Side-chain swaps in a minibinder against a DUF2620 protein

The target is a DUF2620 domain-containing protein from the Terrabacteria group.

Target sequence: MIRIVVGGQLAKDEIVAAVQKCGGDQVQVTKKGDMQAAMDIKSGAADFYLGSCQTGGGGSLAMAIALCGYNDCLTVASSGHVMSDAEIADAVRSGKRCFGFVVESVDSVVPVLVRAMLEKNGTEG

Starting binder sequence: QTIYSSFSPSQRKIFKKAYKNIKEYIKENGFYEELLKGLLKFARELKDDEELLEFLKKLGYADEEFEEFSDEEMDKFVKSLQ

Predicted complex (target, then binder):
């Protein structure tokens, strides 16, 4: 079971729906405010953080960066640029736990993120 | 009046850590104005939320010194965001 917390201010229900669609019974997804979501990552109450914002510039990710550190966090899609599926999957495999993206990219990046998270969880047991 | 000038020594250390984390993120990922808005929100939460402060202290966030960031620089920075 992978525990995913959704922060940020935008498209939270859409992110939840995309996570549920991709992960089914293998994921637990919860909506929280940015600060509480970041605290859940830091305390180990959640495994991964997802958040969207208007430009992908890290507004949804700022609390996670502040609390968890820059090495745990990555913007995977911004206005005009989306990382490749391989780059997104590599970020999950390398240990990043907090992902931010522009609100338009929910349907393109969330499935890639969740599949990589499930693959990592199955490999590690 | 800046939020930073009202901080205790522990709150100053914690804010400097958050500031460093955001600066390092910008180096790796580029600058976004929303990150500055996030730092201001963090400062406000740190001032107003005693549970958050105690949580971060227990995690050791007030244990590190950041000599590269003076209190004057941090005060000016937070003023620029308010």
């Amino acid at each position: 079971m992978i525990r995913i917390v959704v922060g940020g201010q935008l498209a939270k229900d859409e992110i939840v729906a995309a996570v549920q669609k991709c992960g089914g019974d293998q994921v637990q997804v919860t909506k929280k405010g940015d600060m509480q979501a970041a605290m859940d990552i830091k305390s180990g109450a959640a495994d991964f953080y997802l958040g969207s914002c208007q430009t992908g510039g890290g507004g949804s990710l700022a609390m996670a960066i502040a609390l968890c550190g820059y090495n745990d966090c990555l913007t995977v899609a911004s206005s005009g640029h989306v990382m490749s599926d391989a780059e997104i999957a590599d970020a999950v495999r390398s240990g990043k736990r907090c992902f931010g993206f522009v609100v338009e990219s929910v349907d393109s990046v969330v499935p890639v993120l969740v599949r990589a998270m499930l693959e990592k969880n199955g490999t590690e047991g | 009046q800046t939020i930073y000038s009202s901080f205790s020594p522990s709150q100053r250390k914690i804010f400097k850590k958050a500031y460093k984390n955001i600066k390092e993120y910008i180096k790796e990922n580029g600058f976004y104005e929303e990150l500055l808005k996030g730092l201001l929100k963090f400062a406000r939460e740190l001032k107003d939320d005693e549970e958050l402060l105690e949580f971060l202290k227990k995690l050791g966030y007030a244990d590190e010194e950041f000599e590269e960031f003076s209190d004057e620089e941090m005060d000016k920075f937070v003023k620029s965001l308010q």

All structures and binding changes here are computed predictions, not measurements.

The first variant puts glutamate in place of Lys76, a residue in the binder's fourth helix with no steady target contact. The predicted effect on binding is essentially nothing. Glutamate also stays clear of the target, which probably explains why reversing the charge matters so little. The starting design remains the current lead.

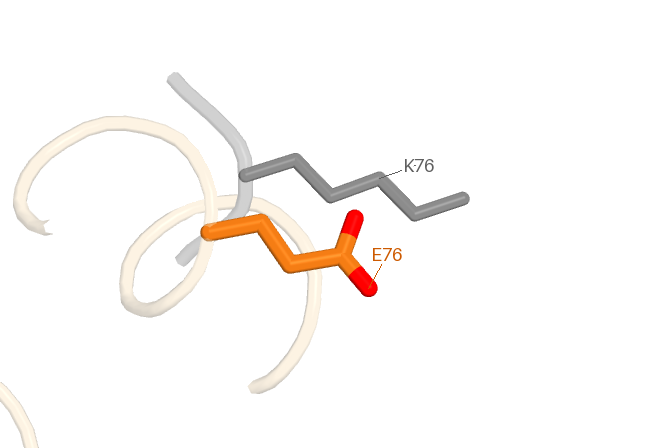
Glutamate in place of Lys76, with no target residue near enough to draw; close-ups show old side chains in gray, new ones in orange and target residues in blue. The close-ups each come from a single predicted structure, whose polar contacts are dashed; the discussion ignores those that don't recur across predictions.

In the binder's second helix, tyrosine goes in place of Lys41, which rests against target Met63. The predicted hold on the target tightens. Tyrosine keeps the same partner, and its ring plausibly suits a methionine better than a flexible, charged chain does. This variant becomes the current lead.

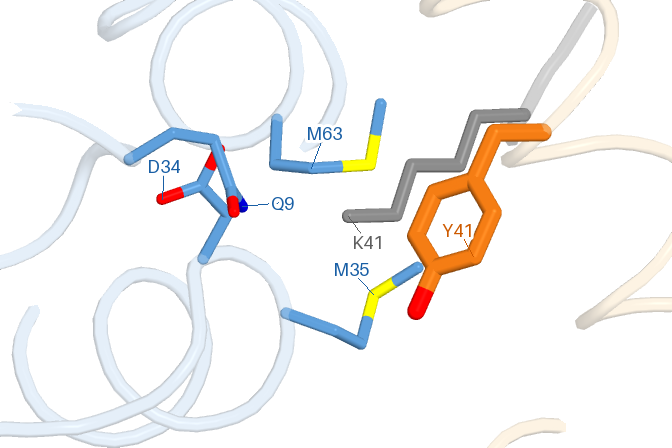
Tyrosine in place of Lys41, with target Gln9, Asp34, Met35 and Met63.

Nearby, phenylalanine goes in place of binder Gly38, which only grazes target Ala62 and Met63. The swap is predicted to be destabilizing for binding, and is dropped. The ring reaches both residues and target Ala66, but binder Tyr41, Leu52 and Phe55 each lose a contact. It likely wedges the surfaces apart where glycine lets them approach.

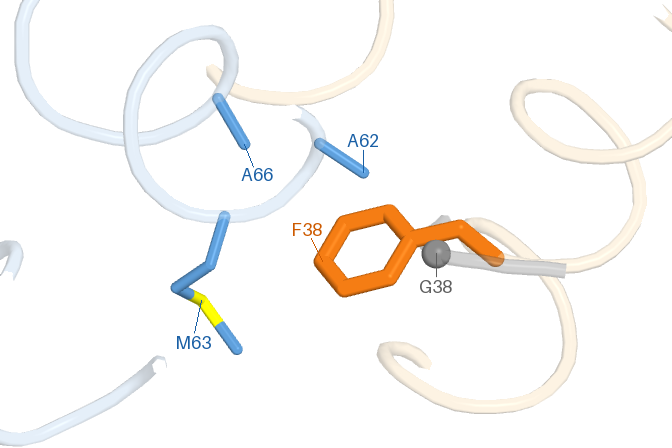
Phenylalanine in place of Gly38, with target Ala62, Met63 and Ala66.

The next variant has phenylalanine in place of Leu56, which touches target Leu67 from the binder's third helix. Relative to the current lead, it reduces predicted binding. Phenylalanine still meets Leu67, but binder Tyr61 no longer nestles against that residue, and binder Phe55 leaves target Ser43. The larger side chain seems to displace its neighbors, so leucine stays.

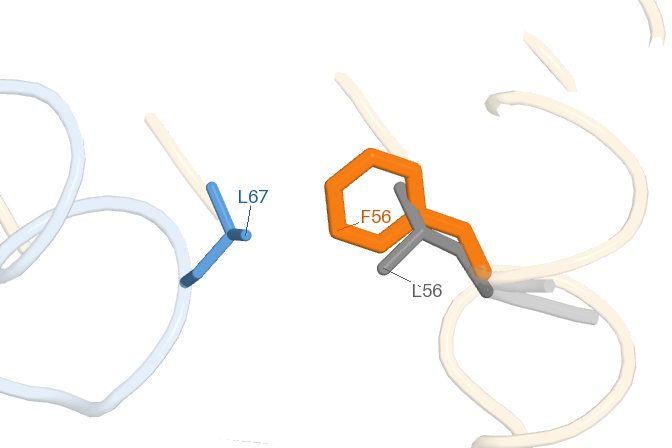
Phenylalanine in place of Leu56, with target Leu67.

In the binder's first helix, glutamine goes in place of Asn21, which hydrogen-bonds to the backbone of target Ile65 and Ala66 and also touches Gly69. The modelled hold becomes tighter. Glutamine stays against Ile65 and Gly69 but bonds to the backbone of target Tyr70 instead. Its extra methylene probably brings the amide to a better-placed partner. This variant is the new lead.

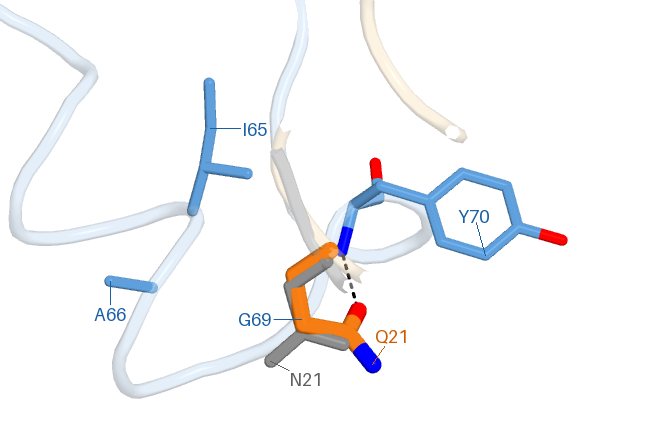
Glutamine in place of Asn21, with target Ile65, Ala66, Gly69 and Tyr70.

Three binder swaps now come together: methionine in place of Tyr25, glutamine in place of Asn29 and serine in place of Asp49. Tyr25 lies against target Leu61, Ile65, Tyr70 and Cys73 and hydrogen-bonds to Thr75. Asn29 brushes target Leu74, while Asp49, in a loop, has no steady partner. The combination is predicted to stabilize binding.

Met25 keeps only Ile65 and Tyr70, but Gln29 now lies against Leu74 and bonds to the backbone of Cys73 and Thr75. Ser49 skims target Met35. Elsewhere some contacts fade, while binder Glu51 gains target Met39 and binder Leu52 gains target Leu67. Glutamine may take over tyrosine's job of anchoring the target strand, though no single swap can be credited. All three pass into the current lead.

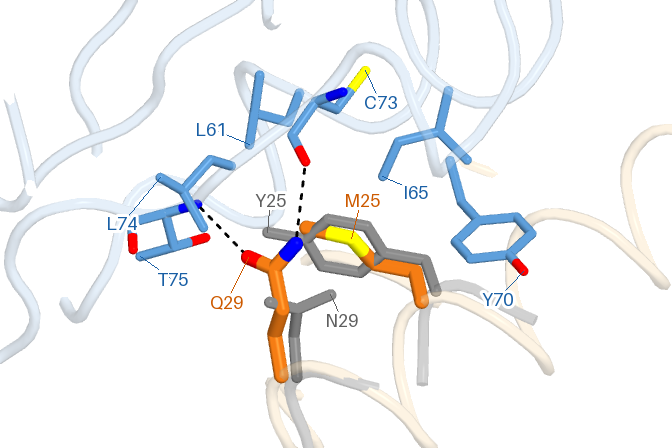
Methionine in place of Tyr25 and glutamine in place of Asn29, with target Leu61, Ile65, Tyr70, Cys73, Leu74 and Thr75.

Another variant returns asparagine in place of binder Gln21, the residue bonded to the backbone of target Tyr70. Computed binding falls sharply. The shorter amide bonds to target Ala66 instead, and binder Leu52 loses target Leu67, although binder Leu35 and Phe42 regain contacts. This supports the inference that glutamine's reach matters, and Gln21 stays.

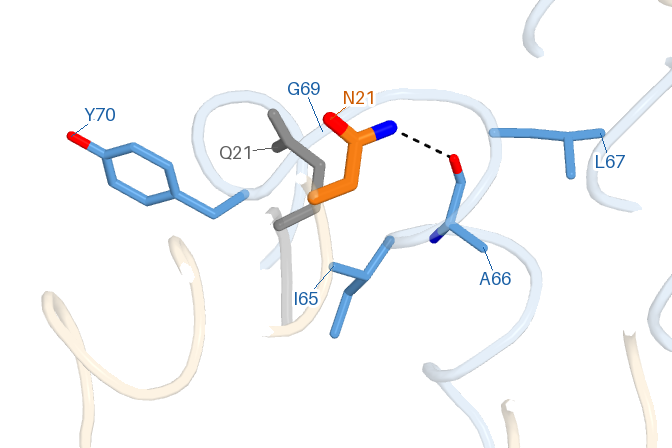
Asparagine in place of Gln21, with target Ile65, Ala66, Leu67, Gly69 and Tyr70.

The next binder carries lysine in place of Met25, aspartate in place of Glu45 and leucine in place of Phe55. On the target, Met25 touches Ile65 and Tyr70, Glu45 touches Met35, and Phe55 covers Met39, Lys42 and Ser43. The predicted hold is far looser, and the set is discarded. No reliable bound arrangement emerges. A charge beside nonpolar residues or the shortened side chains could be responsible, but their effects cannot be separated.

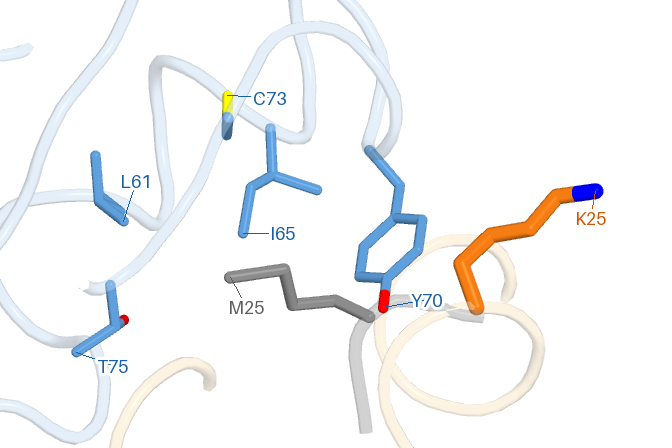
Lysine in place of Met25, with target Leu61, Ile65, Tyr70, Cys73 and Thr75.

Glutamate in place of binder Lys76, still away from the interface, is now tried on the current lead. The swap is again neutral for predicted binding. Glutamate finds no partner either, and it is not kept.

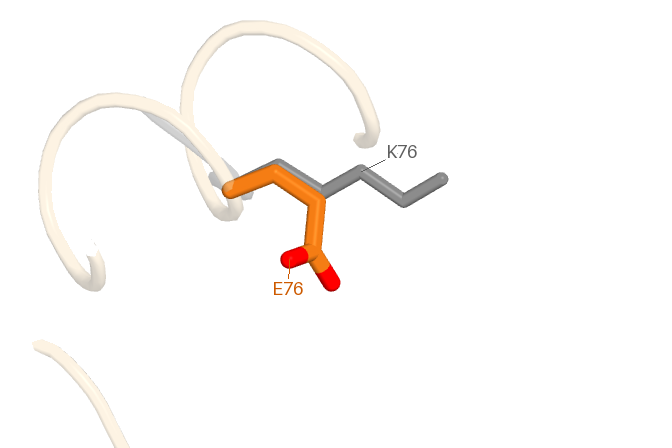
Glutamate in place of Lys76, with no target residue within drawing range.

A further binder combines asparagine in place of Gln21, lysine in place of Leu59 and leucine in place of Phe77. Gln21 bonds to target Tyr70, Leu59 leans on target Lys42, and Phe77 has no steady target contact. Predicted binding drops steeply, so the lead stands. Asn21 bonds to the backbone of target Ile65 and Ala66, Lys59 hardly reaches target Lys42 and Ser43, and Leu77 remains out of contact. Like charges may repel at Lys42, but the asparagine swap alone already produces a large loss.

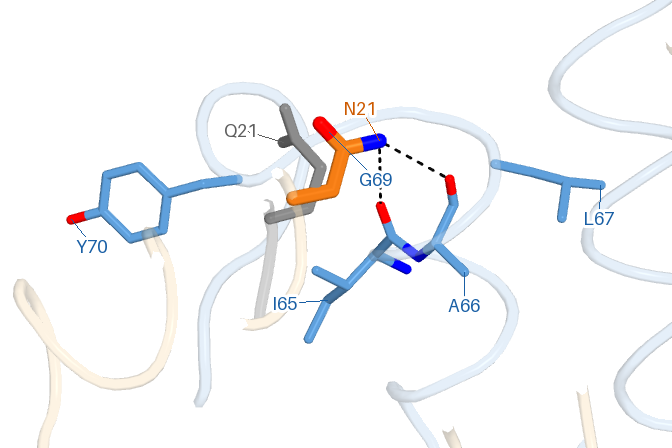
Asparagine in place of Gln21, with target Ile65, Ala66, Leu67, Gly69 and Tyr70.

In a binder loop, aspartate goes in place of Glu67, which has no lasting contact with the target. The modelled hold is neither tighter nor looser. Aspartate keeps the charge and is just as detached, so little change is unsurprising. The lead keeps glutamate.

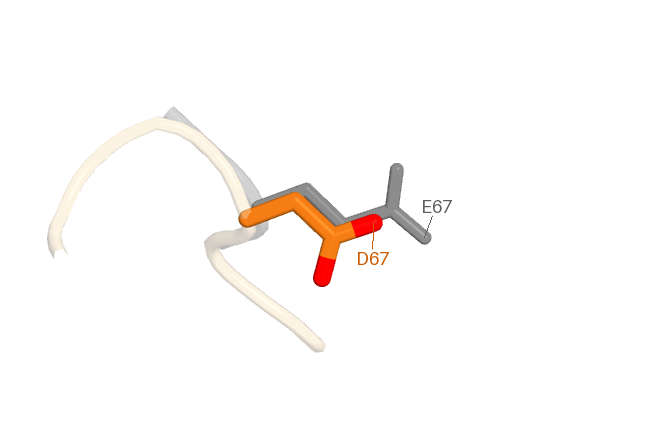
Aspartate in place of Glu67, with no target residue near enough to show.

Leucine next goes in place of binder Glu45, which sits against target Met35. The variant is about neutral for computed binding and is not adopted. Leucine touches both Met35 and target Met63, a reasonable nonpolar match, yet the added contact brings no clear benefit.

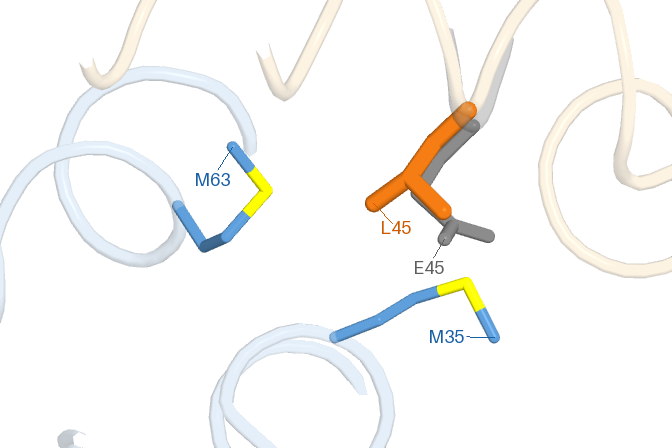
Leucine in place of Glu45, with target Met35 and Met63.

Another binder has glycine in place of Ala18, asparagine in place of Glu34 and valine in place of Tyr61. Ala18 touches target Ala66, and Glu34 meets target Cys53 and hydrogen-bonds to Thr55. Tyr61, in a loop, bonds to target Lys42 and the backbone of Leu67. Together the swaps greatly reduce predicted binding, and none is kept. The complex cannot be modelled with confidence. Glycine may loosen the helix and the shorter side chains may miss their partners, but the blame cannot be divided.

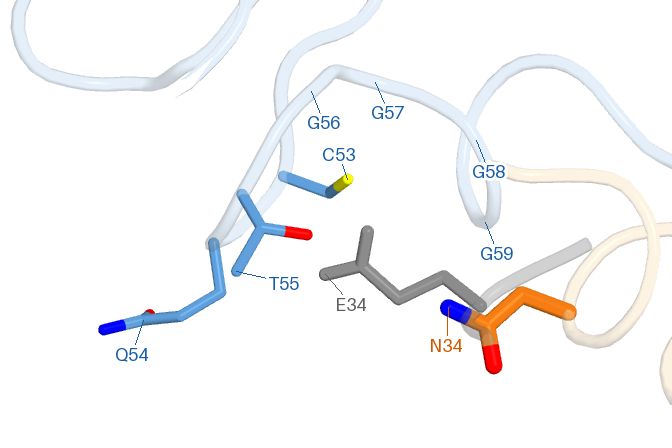
Asparagine in place of Glu34, laid onto the earlier design's pose, with target Cys53 through Gly59.

Methionine then goes in place of binder Gln21, which touches target Ile65 and Gly69 and bonds to Tyr70. The expected hold is much looser, with no dependable docking position. Methionine has similar length but no amide to donate a hydrogen bond. Taken with the asparagine result, this suggests that the site needs both reach and polarity. Glutamine is retained.

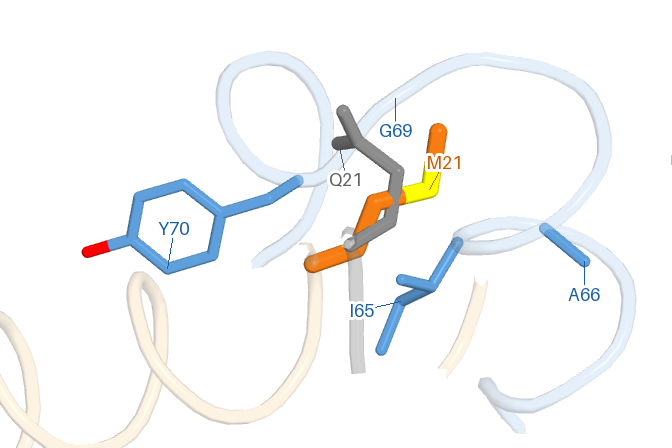
Methionine in place of Gln21, with target Ile65, Ala66, Gly69 and Tyr70.

The following variant puts glutamine in place of binder Phe55, whose ring spans target Met39, Lys42 and Ser43. It is predicted to destabilize binding. Glutamine keeps only Met39, and contacts shift elsewhere, with binder Glu51 and Leu52 among those losing partners. A narrow polar chain probably cannot cover this helix face as a ring does, so phenylalanine stays.

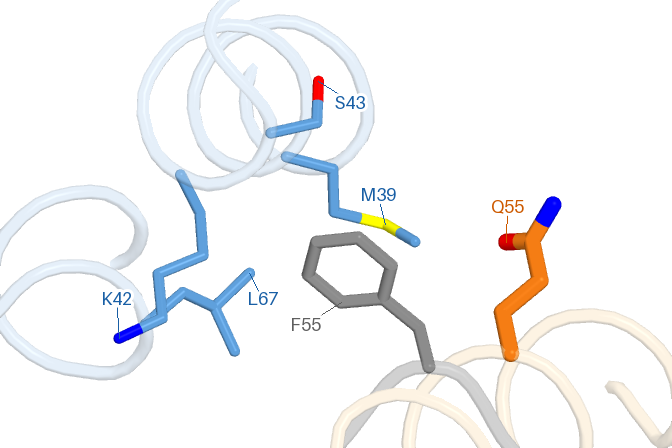
Glutamine in place of Phe55, with target Met39, Lys42, Ser43 and Leu67.

One turn earlier in that helix, valine goes in place of binder Glu51, which lies along target Met39. Predicted binding declines greatly, and the swap is rejected. Valine scarcely reaches Met39, and binder Leu52 loses target Leu67. Although nonpolar, valine may be too short here, and its branching is also less suited to a helix.

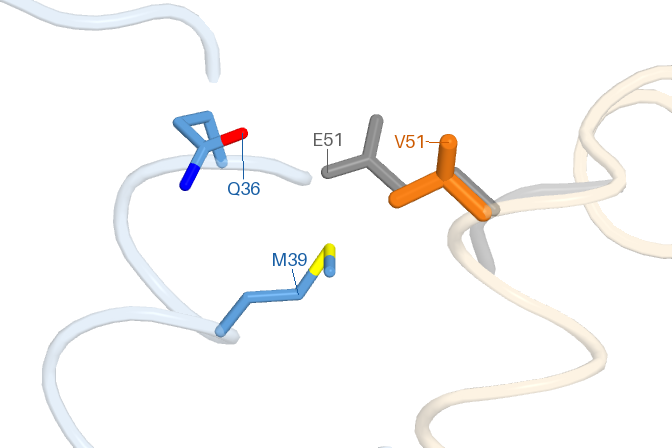
Valine in place of Glu51, with target Gln36 and Met39.

Also in the third helix, lysine goes in place of binder Glu54, which has no steady target partner. The computed hold becomes far looser, so glutamate stays. Lysine has no partner either, and although binder Leu52 again loses target Leu67, the contacts do not explain so large a change.

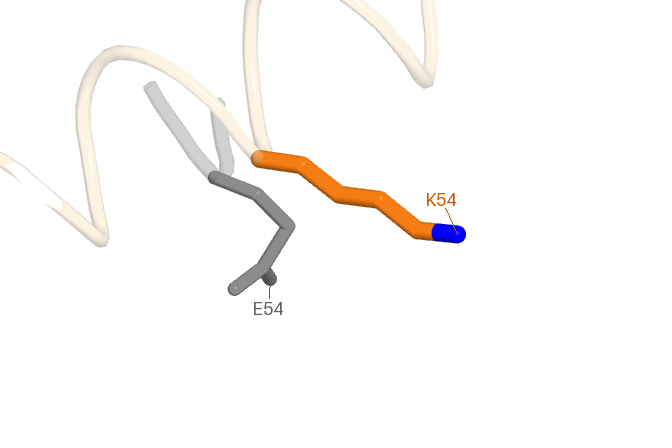
Lysine in place of Glu54, with no target residue close enough to draw.

Valine is tried in place of binder Leu56, which in the current lead only brushes target Leu67. The variant is predicted to be strongly destabilizing for binding, and no trustworthy bound structure results. Since phenylalanine also fares worse here, leucine's size and shape may help position the third helix. It is kept.

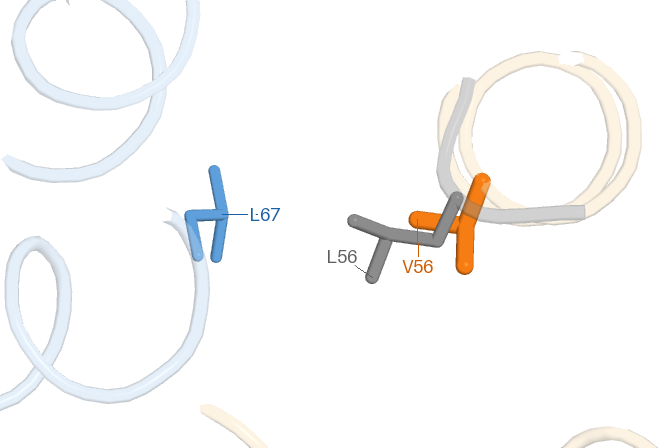
Valine in place of Leu56, laid onto the earlier design's pose, with target Leu67.

The best design overall therefore differs from the start by Gln21, Met25, Gln29, Tyr41 and Ser49. It is predicted to bind far better, with a confidently modelled interface.

Final binder sequence: QTIYSSFSPSQRKIFKKAYKQIKEMIKEQGFYEELLKGLLYFARELKDSEELLEFLKKLGYADEEFEEFSDEEMDKFVKSLQ

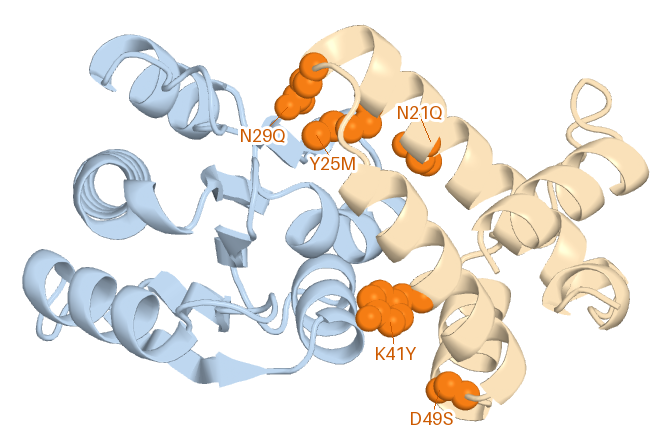
The whole final complex, with the target in pale blue, the binder in pale orange and the side chains changed from the start as orange spheres.

For this target, the predictions favor nonpolar cover of its helices, held by well-placed hydrogen bonds. The clearest preference is for glutamine at binder position 21, reaching the backbone of target Tyr70, where asparagine and methionine both do worse. Met25 against target Ile65 and Tyr70, with Gln29 bonded to the target strand, is favored as part of a set that includes Ser49. Binder Glu34 and Tyr61 supply further hydrogen bonds, though neither is tested alone. Tyrosine is preferred to lysine at binder position 41, despite having no steady contact in the final model.

Along the binder's third helix, the predictions favor a ring at position 55, the long glutamate side chain at 51 beside target Met39, and leucine at 56. They argue against bulk at binder position 38, valine at 51 or 56, and lysine at 54. Binder positions 45, 67 and 76 tolerate the swaps tried, with no predicted gain.